# Changes to a nanobody designed against a YneB family resolvase-like protein

The target was a YneB family resolvase-like protein from Bacillales.

Target sequence: MNAIIYARVSTVKEEQETSLKRQEEELLALAAMHKMNVVKVIKEKASGYDLDRDGVFEMLAALKEESIDAVLIQDETRLGRGQAKIALLHCLFKENVKVYSVFHRGELELSEADEMVIERV

Starting nanobody, numbered sequentially like the target: QVQLQESGGGLVQPGGSLRLSCAASGSVSNILYMGWYRQPPGKQREWVATIYSKGFITYADSVKGRFAISRDNAKNTVYLQMNDLKPEDTAVYYCNADVDMEESWGQGTQVTVSS

In silico complex, binder last:
Amino acid sequence: MNAIIYARVSTVKEEQETSLKRQEEELLALAAMHKMNVVKVIKEKASGYDLDRDGVFEMLAALKEESIDAVLIQDETRLGRGQAKIALLHCLFKENVKVYSVFHRGELELSEADEMVIERV
Amino acid sequence: QVQLQESGGGLVQPGGSLRLSCAASGSVSNILYMGWYRQPPGKQREWVATIYSKGFITYADSVKGRFAISRDNAKNTVYLQMNDLKPEDTAVYYCNADVDMEESWGQGTQVTVSS
């Protein structure tokens, strides 16, 4: 099972560098727990309010270039906020890419309403 | 609007133990995680341990097996039990918490491991 690790923080402060390193370590451990092969690690400092971010472009490019089965995140807010989050989740759903989170220790758990929106977008 | 207050730092000999506490107050509902970071003299702040609201715990490799993080939900307090302390564990230890996608930090508590 091939995976991408994606870590994001919303500021450029020095404290956020340690948060990115923490996320990477936790996500590598999550990948090992689920016997995944990590093919790419993406770390970025960017706002989650829109999809126009280098890390998202890098993720989507990797989905086209590699056989990717999963994206690993700390929690759903790492993908983004509001419509940006939903749009990115929709893209992953359409590519049959599962989302795993540290918070859930497994597949991301979404409400039934959120699942319907993501699948129907 | 989470306020964090660390305590329990001090001077200890190599091989000794300390227990740090971090009390959270204010808007403490919806805390996603609490954790500990440290800043050694002249170095950048580094991650130590995290406890998620569902109870999942993660450690930095450098402290695995020596440090234990725990939480008392009734007191909204997180603890870091530090055993087999080494001189390289000398640092200011900071508590943090993530509430509604915003991280809050305490003021720090000094831990010094020296003969």

All structures and binding effects described here were predicted by computation, and none was measured.

## Y33L/K54L

This mutant underperformed the starting sequence in silico. In the nanobody's CDR1, Tyr33 had lain against target Arg22 and hydrogen-bonded to it, while Lys54 in CDR2 had contacted target Phe103 and formed a salt bridge with Glu109. Leucine side chains can make neither polar interaction, but the mutant could not be placed reliably, and the two changes could not be judged separately.

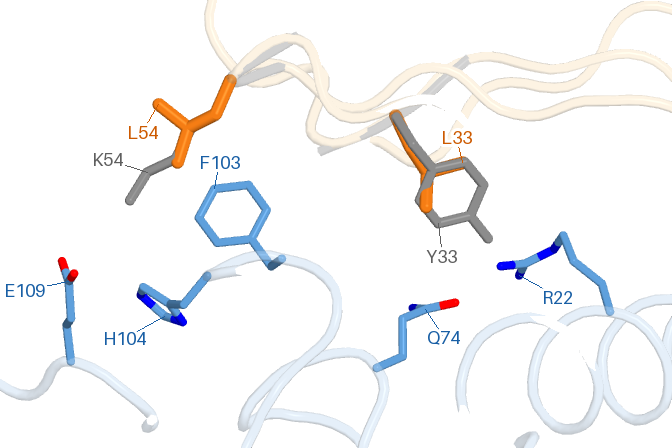
Y33L/K54L laid onto the parent's pose near target Arg22, Phe103 and Glu109, with old side chains gray, new ones orange and target residues blue. Only one of the repeated predictions is pictured each time, with dashes for its possible hydrogen bonds; the description keeps to bonds found in a majority of the models.

## T58L

T58L underperformed the parent sequence in silico. Thr58 in CDR2 had rested against target Glu26 and hydrogen-bonded to it. Leucine is larger and has no hydroxyl to offer a carboxylate, though without a dependable model of the complex the cause stayed uncertain.

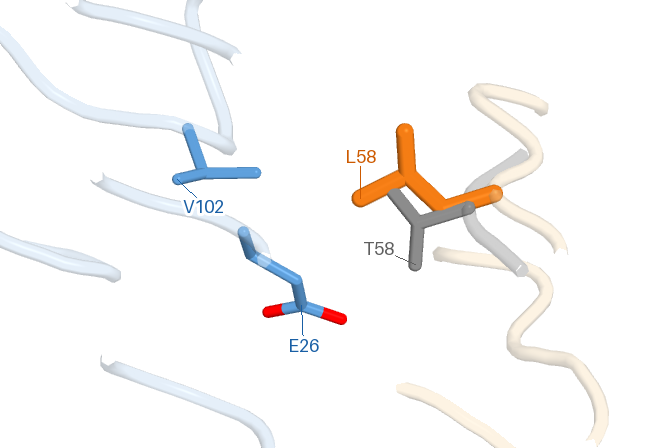
T58L beside target Glu26 and Val102.

## K54Y

With tyrosine at position 54, the nanobody underperformed in silico and had no well-defined binding mode. An aromatic ring might seem a good neighbor for target Phe103, but it cannot reproduce the lysine's salt bridge to Glu109. The positive charge probably mattered, and the parent sequence kept it.

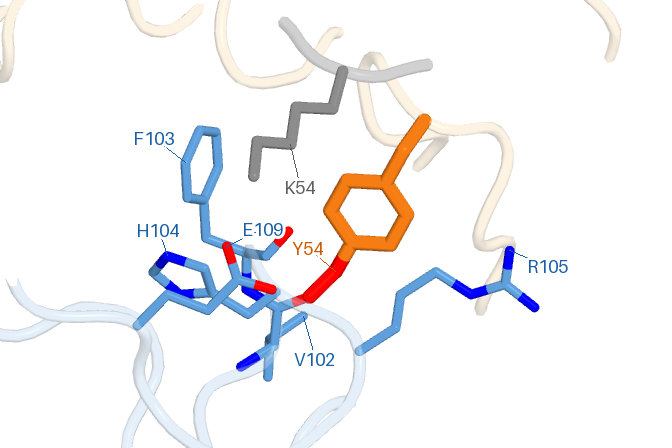
K54Y near target Phe103, His104 and Glu109.

## F56I

The F56I mutant outperformed the parent sequence in silico by a wide margin. Phe56 in CDR2 had leaned on target Val102 and Arg105, whereas isoleucine retained only the Arg105 contact. A compact side chain may have let the loop settle better, although the contacts alone did not explain so large a gain. This became the parent sequence.

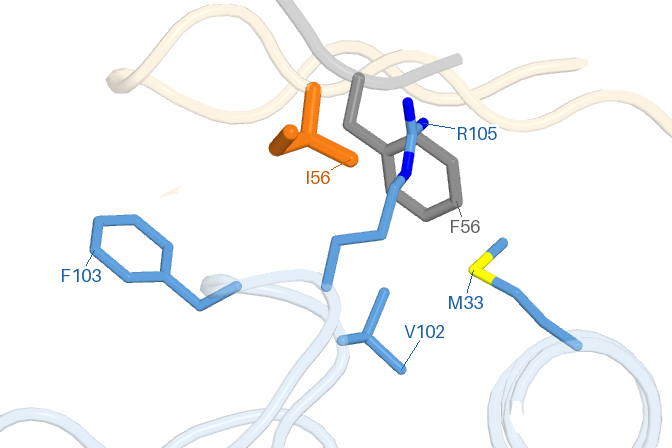
F56I near target Val102, Phe103 and Arg105.

## Y33S/I56Y

Together, these changes underperformed badly in silico. Serine removed the ring that had covered target Arg22, and tyrosine put an aromatic group back where Ile56 had met Arg105. No trustworthy complex emerged, and either change could have been responsible.

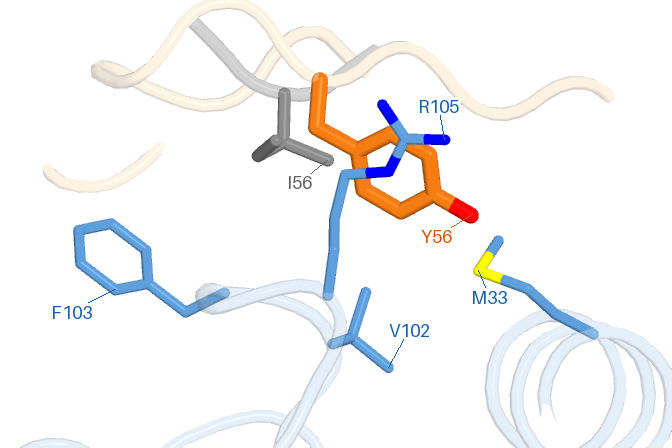
The I56Y change near target Val102, Phe103 and Arg105.

## T50P

In silico, T50P fell far short of the parent sequence. Thr50, at the start of CDR2, had only grazed target Arg22 and Glu26, so there was little direct contact to lose. Proline lacks a backbone NH and may have distorted the strand leading into the loop, which would fit the mutant's uncertain placement.

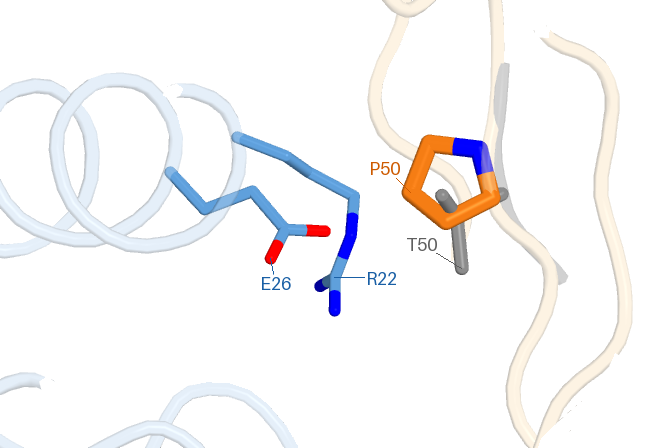
T50P laid onto the parent's pose beside target Arg22 and Glu26.

## Y52L

Leucine at position 52 underperformed severely in silico. The tyrosine it replaced in CDR2 had hydrogen-bonded to target Arg22 and Glu26 and nestled among Glu26, Gln74, Val102 and Phe103. That mixed polar and greasy site seemed to need both a ring and a hydroxyl. Leucine has neither, and its position on the target was unresolved.

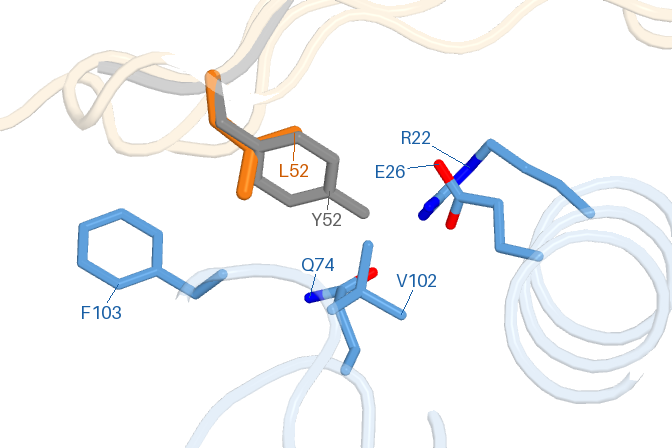
Y52L laid onto the parent's pose among target Arg22, Glu26, Gln74, Val102 and Phe103.

## I56L

The I56L mutant greatly underperformed in silico. Ile56 had rested on target Arg105, but its isomer gave no reliable complex. The two are equal in size and similarly hydrophobic, so the difference may have come from branching, which in isoleucine lies next to the backbone and restricts its conformation.

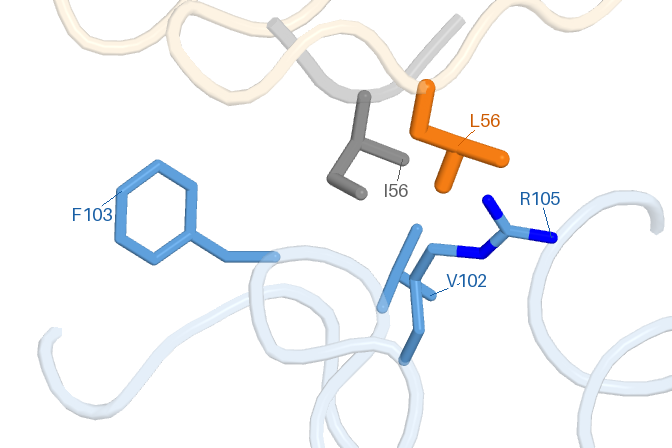
I56L near target Val102, Phe103 and Arg105.

## D98E

D98E outperformed the parent sequence in silico. Asp98 in CDR3 had made no consistent contact with the target, whereas glutamate formed a salt bridge with target Arg78. The extra methylene apparently brought the same charge within reach. Nanobody Leu32 also gained contact with target Asp75, and the parent sequence now carried F56I/D98E.

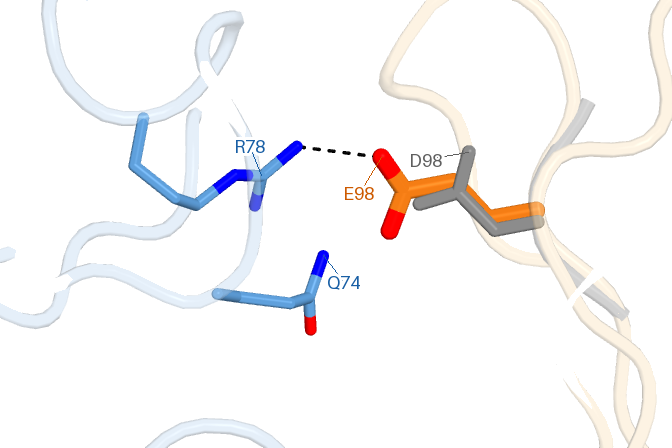
D98E near target Gln74 and Arg78.

## S53R/I56F

This pair underperformed heavily in silico. In CDR2, Ser53 had merely brushed target Phe103, while arginine lay against it, and Phe56 added Val102 to its Arg105 contact. However, the backbone of nanobody Ile57 lost a hydrogen bond to target Arg105. The added bulk may have shifted the loop, though neither change was isolated here.

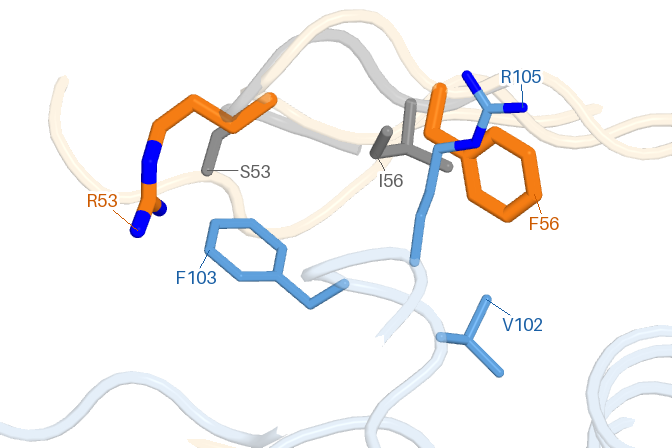
S53R/I56F near target Val102, Phe103 and Arg105.

## Y52G/S53K

The parent sequence far outperformed this mutant in silico. Tyr52's network around target Arg22, Glu26 and Phe103 was gone, and the nanobody bound differently in the model. Gly52 only skimmed target Leu51 and Asp52, while Lys53, no longer by Phe103, made a backbone hydrogen bond to Asp52. Loss of the tyrosine was a plausible cause, given Y52L, but the lysine could have contributed.

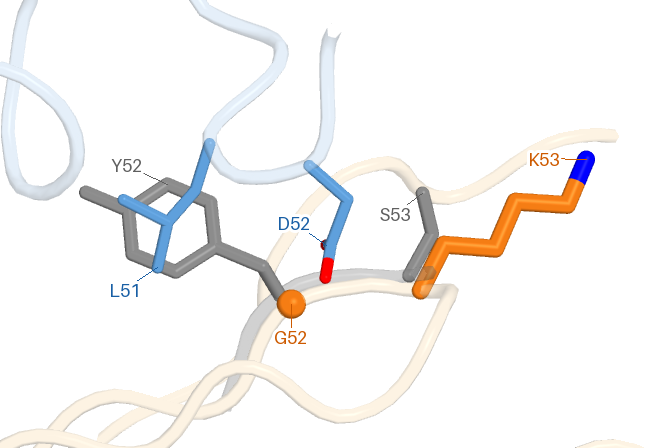
Y52G/S53K near target Leu51 and Asp52, with the parent nanobody laid onto the mutant's pose.

## T58L with Ile56 and Glu98

On this background, T58L underperformed sharply in silico. The threonine's hydrogen bond to target Glu26 was again forfeited, and the complex could not be modelled with confidence. The changes carried so far had not made leucine acceptable here.

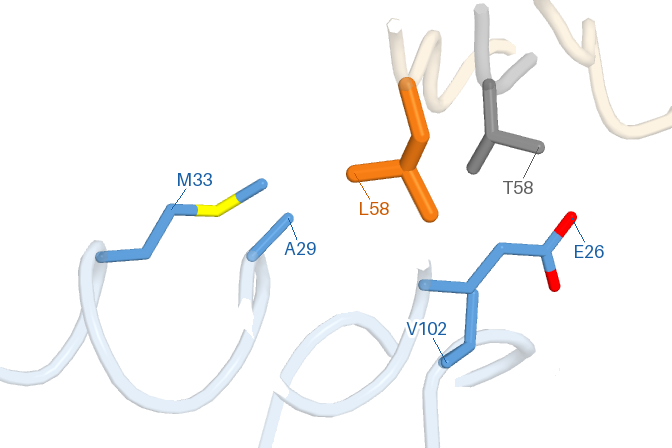
T58L near target Glu26, Ala29, Met33 and Val102.

## T58Y

Tyrosine at position 58 roughly matched the parent sequence in silico. It gave up the hydrogen bond to target Glu26, but lay against Glu26 and Val102 and hydrogen-bonded to the Val102 backbone. Nanobody Thr50 took over bonding to Glu26, Ile56 gained contact with target His104, and Asp100 lost its backbone hydrogen bond to target Arg81. The exchanges seemed to balance, and Thr58 stayed.

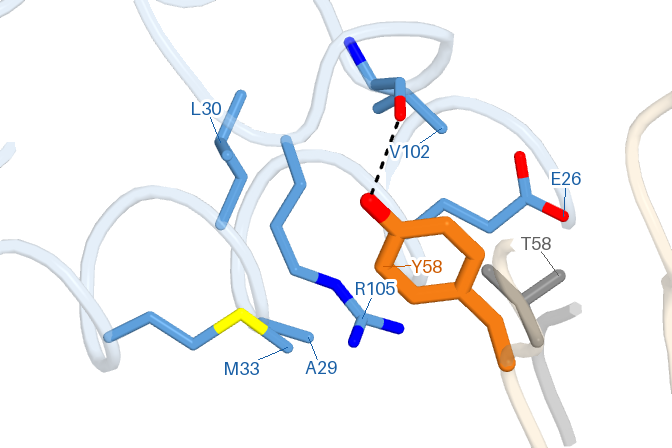
T58Y near target Glu26, Leu30, Val102 and Arg105.

## D100W

D100W underperformed by a large margin in silico, with no dependable placement. Asp100 in CDR3 had hydrogen-bonded through its backbone to target Arg81. Tryptophan has the same backbone groups, so its bulk, or the loss of negative charge beside an arginine, was the likelier problem.

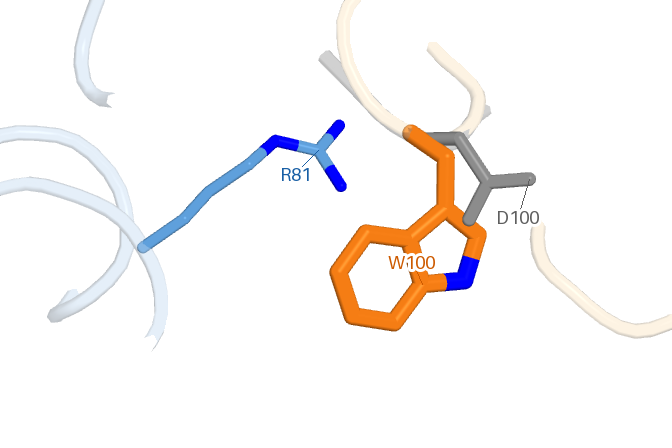
D100W laid onto the parent's pose beside target Arg81.

## I56F/T58L

In silico, this mutant ran about level with the parent sequence. Phe56 extended its contacts from target Arg105 to Met33 and Val102, while Leu58 touched Glu26 without a hydrogen bond. Nanobody Thr50 bonded to Glu26 instead, and Glu98 bonded to target Gln74 while approaching the like-charged Asp75. The backbone bonds from Ile57 to target Arg105 and from Asp100 to Arg81 disappeared.

Since phenylalanine at 56 and leucine at 58 had each fared poorly before, these neighboring positions appeared to depend on one another. Neither change was kept.

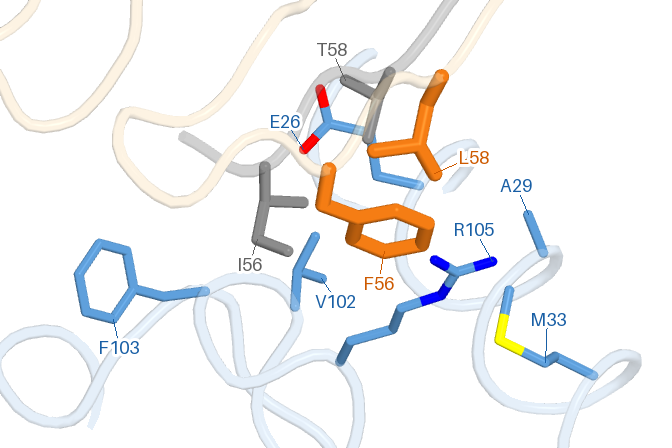
I56F/T58L near target Glu26, Met33, Val102 and Arg105.

## Y33R/I56P

The Y33R/I56P mutant outperformed in silico and became the parent sequence. Arg33 still lay against target Arg22, but a like-charge approach replaced the tyrosine's hydrogen bond. Arginines can stack, which may have softened the repulsion. Pro56 kept the Arg105 contact, added Phe103, and perhaps stiffened CDR2.

Elsewhere, nanobody Lys54 reached target His104, Glu98 hydrogen-bonded to Gln74 and neared Asp75, and Glu103 lost a hydrogen bond to target Ser19. The gain could not be assigned to either change alone.

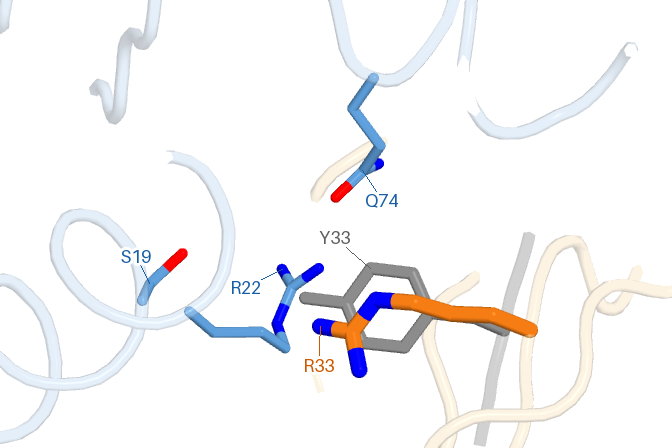
The Y33R change near target Ser19, Arg22 and Gln74.

## T50N/I57V

These CDR2 changes performed on a par with the parent sequence in silico. Asn50 turned a glancing contact into a hydrogen bond with target Glu26, and Val57 bonded through its backbone to Arg105, which isoleucine had only skirted. Nanobody Glu103 also gained hydrogen bonds to the backbone of target Lys13 and Glu15. The extra bonds brought no clear predicted benefit, and the pair was not retained.

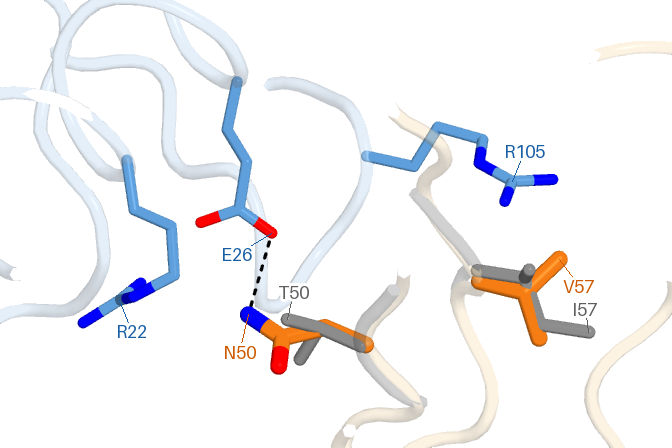
T50N/I57V near target Arg22, Glu26 and Arg105.

## E98R

Reversing the charge at position 98 gave a mutant that underperformed drastically in silico and could not be placed reliably. Glu98 had paired with target Arg78 and hydrogen-bonded to Gln74, despite the nearby Asp75. Arginine might have suited Asp75, but losing the salt bridge and facing Arg78 with a like charge probably cost more.

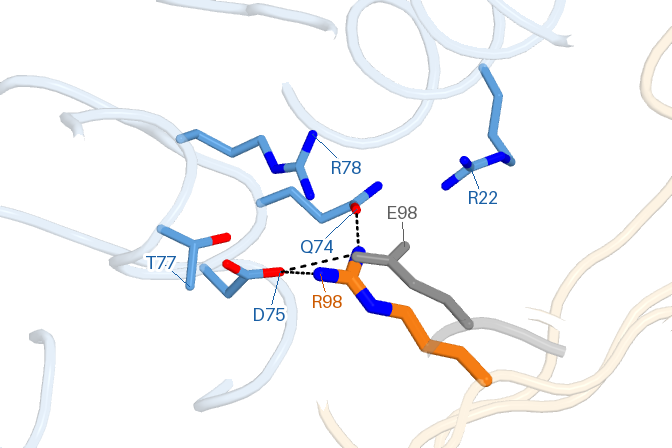
E98R near target Gln74, Asp75 and Arg78.

## What the predictions favor

The best design carried Y33R/F56P/D98E relative to the start, which it far outperformed in silico, and its interface was modelled with confidence.

Final nanobody: QVQLQESGGGLVQPGGSLRLSCAASGSVSNILRMGWYRQPPGKQREWVATIYSKGPITYADSVKGRFAISRDNAKNTVYLQMNDLKPEDTAVYYCNAEVDMEESWGQGTQVTVSS

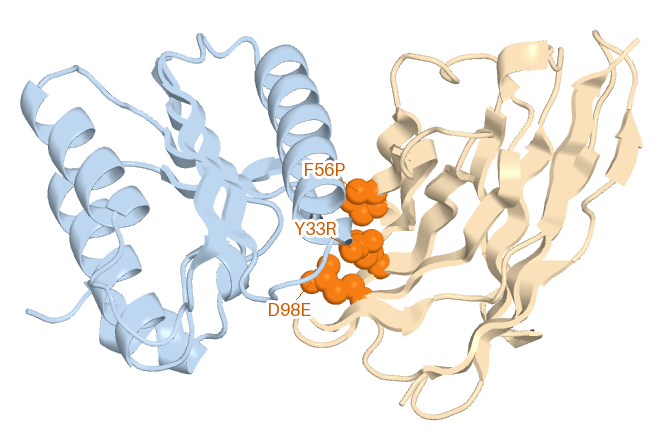
The final complex, with the target pale blue, the nanobody pale orange and side chains differing from the start shown as orange spheres.

The predictions favored a nanobody anchored through CDR2, with Tyr52 bridging target Arg22 and Glu26 and resting on Val102 and Phe103. Position 54 suited a positive side chain for target Glu109. Position 56, against Arg105, did best with isoleucine, or with proline alongside Arg33. At 58, threonine served target Glu26, and tyrosine did about as well. The tolerated replacements there both coincided with Thr50 bonding to Glu26, suggesting that this carboxylate needed a donor nearby.

In CDR3, the models favored acids facing the target's arginines: glutamate at 98, long enough to reach Arg78, and Asp100, salt-bridged to Arg81 in the final complex. Leu32, Met101 and the framework residues Tyr37, Trp47 and Trp105 supplied further contacts but were never varied.

The predictions argued against shrinking Tyr52, removing the charge at 54, or placing proline at 50, leucine at 56, arginine at 98 or tryptophan at 100. Aromatics at 56 and leucine at 58 were poor choices except as the Phe56/Leu58 pair, which only broke even. Additional contacts did not by themselves improve predicted binding.